# Antibody mutations at the surface of a DUF4296 domain-containing protein

The target was a DUF4296 domain-containing protein from Ignavibacteria.

Target sequence: MKPVKKDSKIILCSLILLFFSLSCNKNKLSEDVAVKVYVEKIVVEEKYATQPDSIVFYKSKIFSKYNTSEEALKLFMYDLGFKSEFWNNFFKKADEYLIQLKKDRVID

Starting antibody, numbered sequentially along each chain: VH: EVHLVESGGALVKPGGSLKLSCAASGFSIRLYHMSWVRQTPDKRLEWVATIIAGVDLTYYPDSVKGQFTISRDNAKNTLYLQMSSLKSEDTAMYYCSILIYGYLYYWGQGTSVTVSS VL: DVLMTQTPLSLPVSLGDQASISCKSSQSLVASDGTNLLEWYLQKPGQSPKLLVYKASNRFSGVPDRFSGSGSGTDFTLKISRVEAEDLGTYYCFQSYNIPRAFGGGTKLEIK

All structures and binding effects described here are predictions, drawn from computer models of the interface rather than from measurements.

## Trial 1: VH I29L, VL S32R and VL P100L

Together, VH I29L, VL S32R and VL P100L scored far above the starting design and were kept. VL S32 had made a backbone hydrogen bond to the target's E85. The longer, positive arginine formed a salt bridge with E85 and packed against it and F86. Neither of the other positions made steady contact before or after. Charge pairing plausibly helped, although no mutation was tested alone.

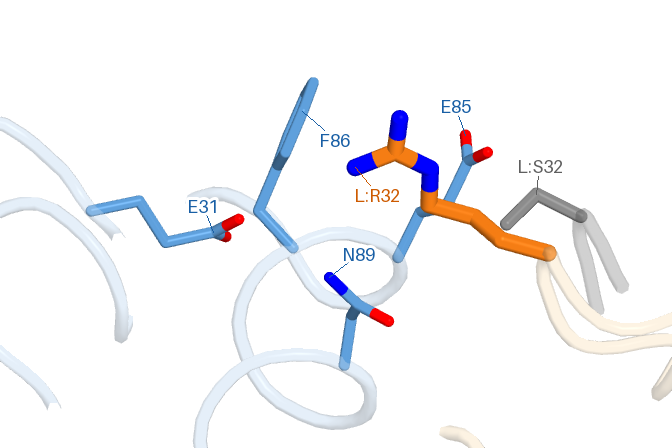
VL S32R near target E31, E85, F86 and N89, with the old binder overlaid on the new pose (old side chain gray, new orange, target blue). The close-ups each come from a single predicted structure, whose polar contacts are dashed; the text follows the consensus of the predictions, so the two can differ.

## Trial 2: VH L31F, VH V55F and VL I99F

The combination of VH L31F, VH V55F and VL I99F was predicted to be very harmful and was dropped. The original side chains had rested against target E46, M77 and W87, respectively. With three phenylalanines, the antibody could not be placed reliably, perhaps because one or more of the rings was too bulky.

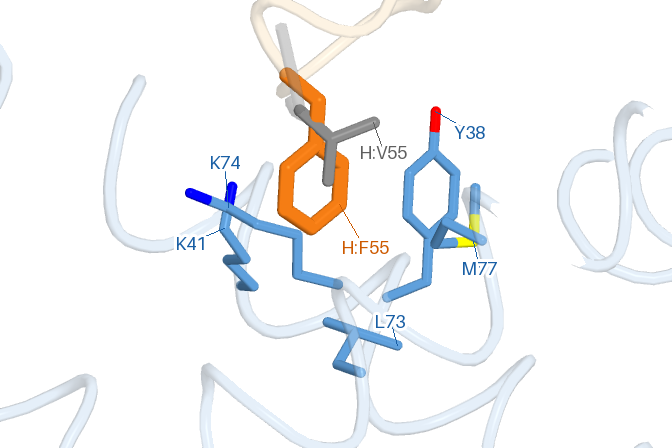
VH V55F beside target Y38, K41, L73, K74 and M77.

## Trial 3: VH D56G

VH D56G scored far below the best design so far and was discarded. The aspartate had no steady target contact, yet its replacement left the binding arrangement uncertain. Lost contacts cannot explain this. Glycine may have loosened CDR-H2 between VH V55 and VH L57, which both touched the target.

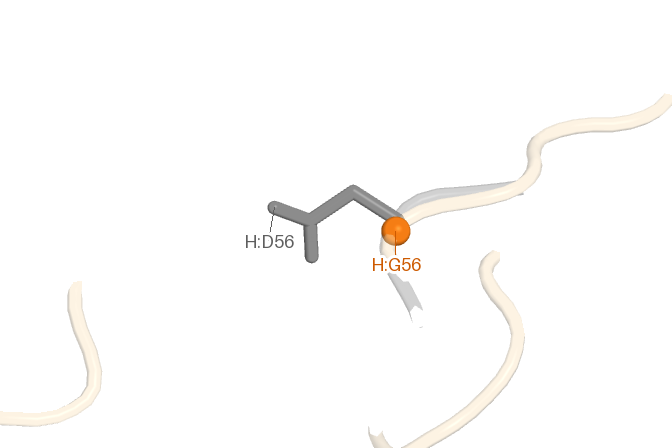
VH D56G, with no target residue close enough to be drawn.

## Trial 4: VH Y101R

VH Y101R was predicted to be helpful and was carried forward. Both tyrosine and arginine at this CDR-H3 position only grazed the target's D95, so direct contacts did not account for the gain. A positive charge near that aspartate may have supplied some longer-range attraction.

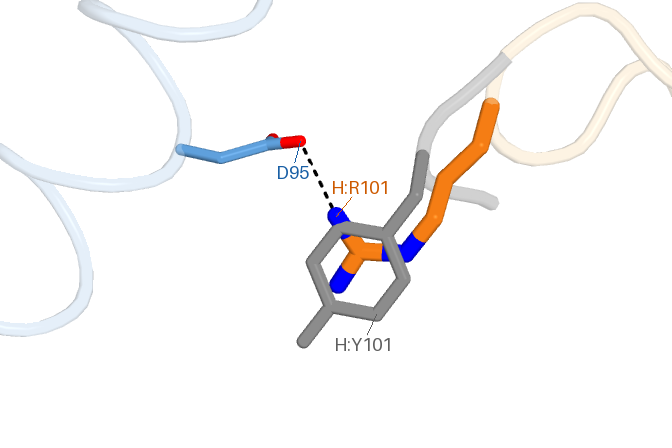
VH Y101R near target D95.

## Trial 5: VL Y97H

With VL Y97H, the design scored below the best so far, and tyrosine stayed. In CDR-L3, it had packed against the target's S84 and made a backbone hydrogen bond to N88. Histidine kept the packing but lost the bond, a possible reason for the decline.

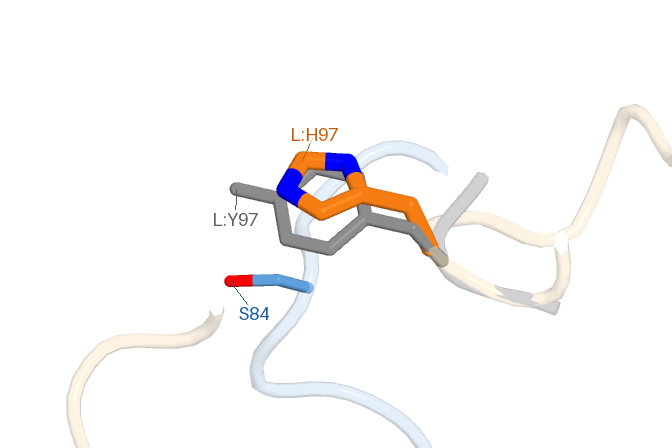
VL Y97H beside target S84, with the old binder overlaid on the new pose.

## Trial 6: VH L57S, VL L37S and VL I99V

Introducing VH L57S, VL L37S and VL I99V was predicted to be very harmful, and none was kept. VH L57 had lain against target K74, M77 and Y78, VL L37 against N88, and VL I99 against G81 and W87. The smaller replacements gave no dependable model of the complex, possibly because too much nonpolar surface was removed at once.

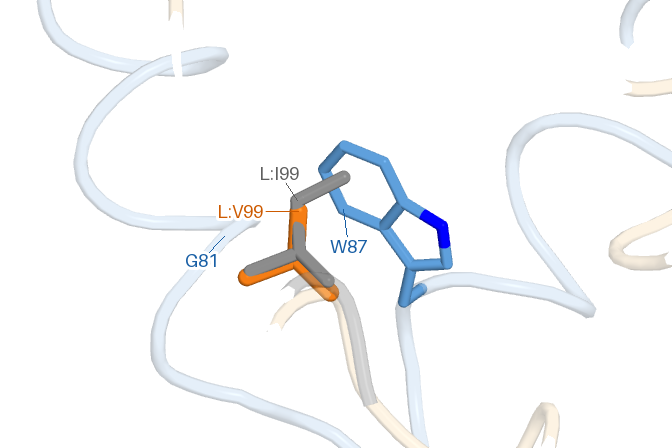
VL I99V beside target G81 and W87.

## Trial 7: VL N98D

VL N98D was predicted to be harmless, scoring about level with the best design so far, and was not adopted here. Asparagine had brushed the target's S84, whereas aspartate hydrogen-bonded to it. VH I52 also gained packing against target F91. Neither addition brought a clear benefit.

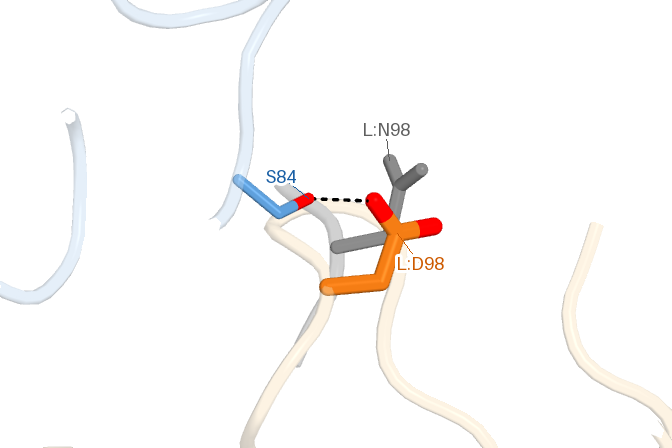
VL N98D beside target S84.

## Trial 8: VH H33M, VL S96A and VL N98D

A design carrying VH H33M, VL S96A and VL N98D scored far above the best so far and replaced it. Methionine, like histidine, packed against target F91, and its flexible, nonpolar side chain may have suited that ring better. VL S96 and VL N98 had only skimmed target N88 and S84, respectively. Their replacements both made backbone hydrogen bonds to S84.

The antibody also shifted. VH L29 met target E46 and L98, and VH R30 formed a salt bridge with D95, while VL L37, Y97 and I99 each lost a packing contact. Since VL N98D alone had changed little, the gain probably required one or both of the other mutations.

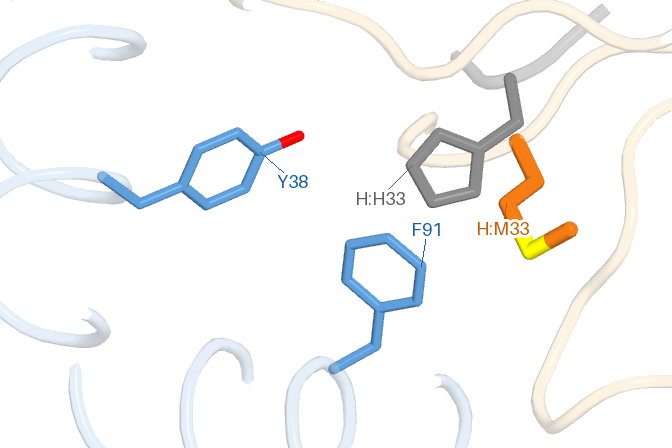
VH H33M beside target Y38 and F91.

## Trial 9: VH G102T

VH G102T was predicted to be harmless but offered no advantage, so glycine remained. Glycine had lain at the edge of the target's N88, and threonine lightly touched both N88 and S84. Although VL Y97 gained packing against target K83, the added side chain itself seemed to find little to grip.

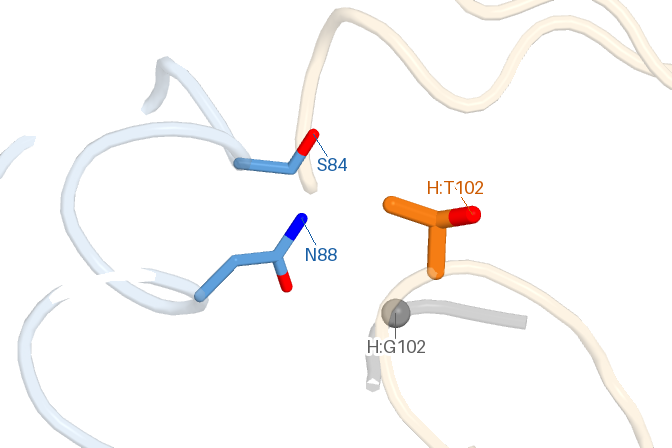
VH G102T near target S84 and N88.

## Trial 10: VL I99R

VL I99R scored far below the best design so far and was set aside. Isoleucine had packed against target F82 and W87 and made backbone hydrogen bonds with F82 and S84. Arginine retained only the F82 packing, and both VH Y59 and VL L100 lost their hold on that residue. A long, charged side chain appeared to fit this aromatic patch poorly.

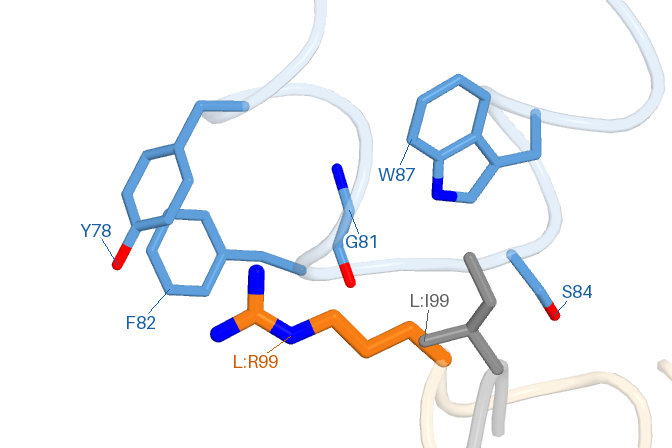
VL I99R among target Y78, G81, F82, S84 and W87.

## Trial 11: VH L29Y, VH Y32P and VL Y97I

VH L29Y, VH Y32P and VL Y97I were jointly predicted to be very harmful and were not retained. VH Y29 kept leucine's contacts and reached target V43 and I107 as well. However, VH Y32 had packed against target Y38, F91, A94 and D95 and hydrogen-bonded to D95, whereas proline touched only F91. VL I97 kept just part of the hydrogen bonding to target S84, and the VH R30 salt bridge disappeared. These losses may have outweighed the added packing.

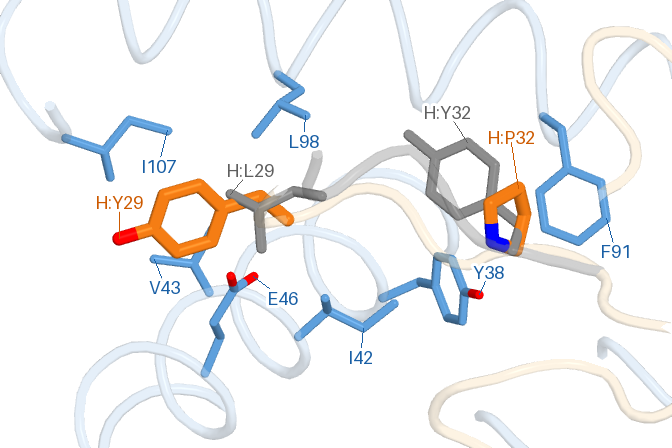
VH L29Y and VH Y32P with target Y38, I42, V43, E46, F91, L98 and I107.

## Trial 12: VL D98E, VL I99L and VL R101P

The variant with VL D98E, VL I99L and VL R101P scored below the best design so far and was dropped. Glutamate preserved the backbone hydrogen bond to target S84. Leucine kept the contacts with F82 and W87 but lost its bond to S84, and proline gave up the arginine's bond to the same serine. Weaker anchoring around S84 could explain the decline.

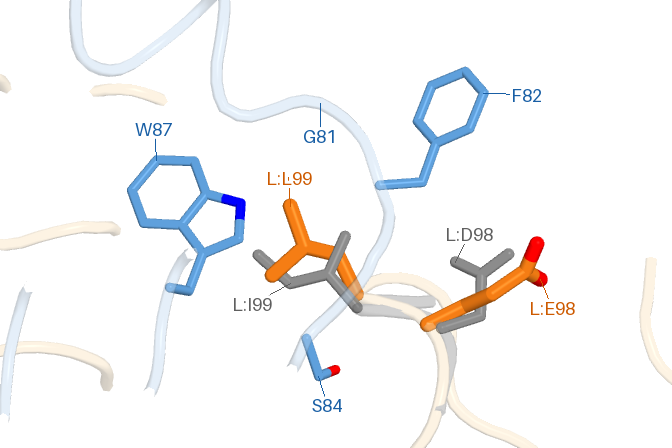
VL I99L and VL D98E near target G81, F82, S84 and W87.

## Trial 13: VH Y59I

VH Y59I was predicted to be very harmful, so tyrosine was retained. Its ring had packed against target F82, while the shorter isoleucine made no steady contact, suggesting that reach or aromatic shape mattered. VH Y32 and VH L57 also lost some packing. New contacts elsewhere, including a salt bridge from VH R101 to target D95, did not compensate.

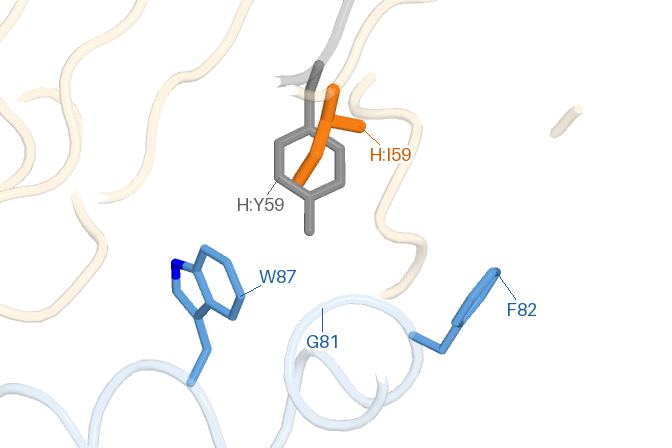
VH Y59I near target G81, F82 and W87.

## Trial 14: VH M33N, VH L57V and VL I99M

Combined, VH M33N, VH L57V and VL I99M scored far below the best design so far and were discarded. Asparagine still touched target F91, but valine lost M77. VL M99 packed against G81 and W87, without isoleucine's F82 packing or backbone bonds. The antibody shifted, giving VH Y59 new hydrogen bonds but separating VH L29 from its partners and breaking the VH R30 salt bridge. No single mutation could be blamed.

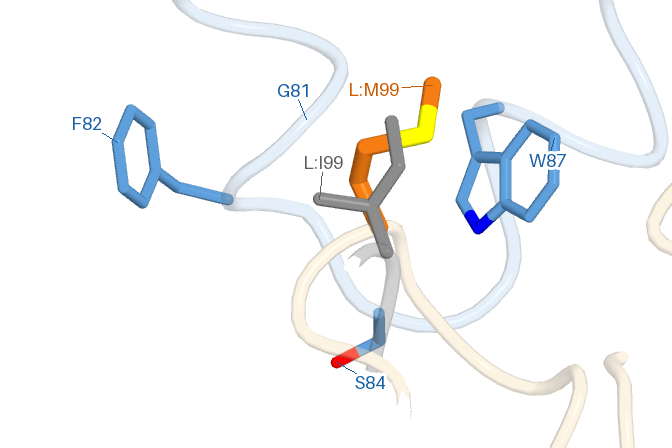
VL I99M beside target G81, F82, S84 and W87.

## Trial 15: VH Y32F, VL I99H and VL R101L

The set of VH Y32F, VL I99H and VL R101L was predicted to be very harmful and was not kept. Phenylalanine, lacking a hydroxyl, lost the hydrogen bond to target D95 and exchanged F91 packing for L98. Histidine touched G81 and W87 but lost F82 and S84, while leucine made no steady contact in place of arginine's bond to S84. VL A96 and VL Y97 also lost bonds to that serine, suggesting a wider disturbance of CDR-L3.

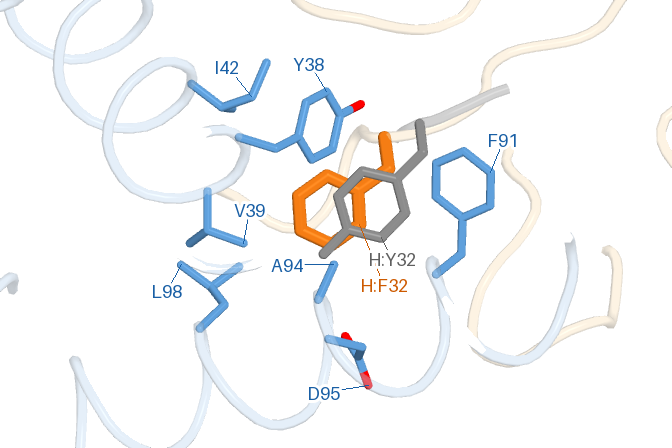
VH Y32F among target Y38, V39, I42, F91, A94, D95 and L98.

## What the predictions favor

The best design came from trial 8 and scored far above the start, with a confidently modelled interface. It carried I29L, H33M and Y101R in VH, and S32R, S96A, N98D and P100L in VL.

Final sequence: VH: EVHLVESGGALVKPGGSLKLSCAASGFSLRLYMMSWVRQTPDKRLEWVATIIAGVDLTYYPDSVKGQFTISRDNAKNTLYLQMSSLKSEDTAMYYCSILIRGYLYYWGQGTSVTVSS VL: DVLMTQTPLSLPVSLGDQASISCKSSQSLVARDGTNLLEWYLQKPGQSPKLLVYKASNRFSGVPDRFSGSGSGTDFTLKISRVEAEDLGTYYCFQAYDILRAFGGGTKLEIK

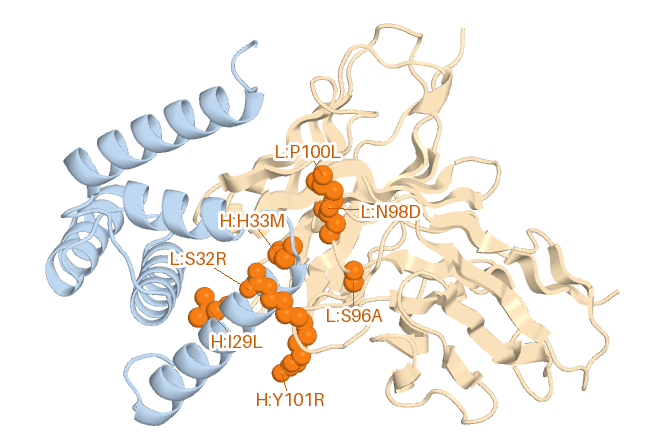
The whole final complex, with the target pale blue, the binder pale orange and side chains that differ from the start as orange spheres.

The predictions favored nonpolar and aromatic side chains against the target's hydrophobic residues: VH Y59 at F82, VL I99 at F82 and W87, VH M33 at F91, and VH V55 and VH L57 around M77. They also favored tyrosine at VH 32, where it could both pack and hydrogen-bond to target D95. Arginines suited the acidic sites, with VH R30 and VH R101 near D95 and VL R32 at E85, although the last no longer formed a salt bridge in the final model. Target S84 was met by hydrogen bonds from VL 96–99 and VL R101, many involving backbone atoms, so loop shape probably mattered.

The clearest mutations to avoid, each tested alone, were VH D56G, VH Y59I, VL I99R and, less severely, VL Y97H. Every variant that replaced VL I99 scored lower, though most carried other mutations too. Added contacts offered no predicted benefit when established packing and hydrogen bonds were given up in a stable binding arrangement.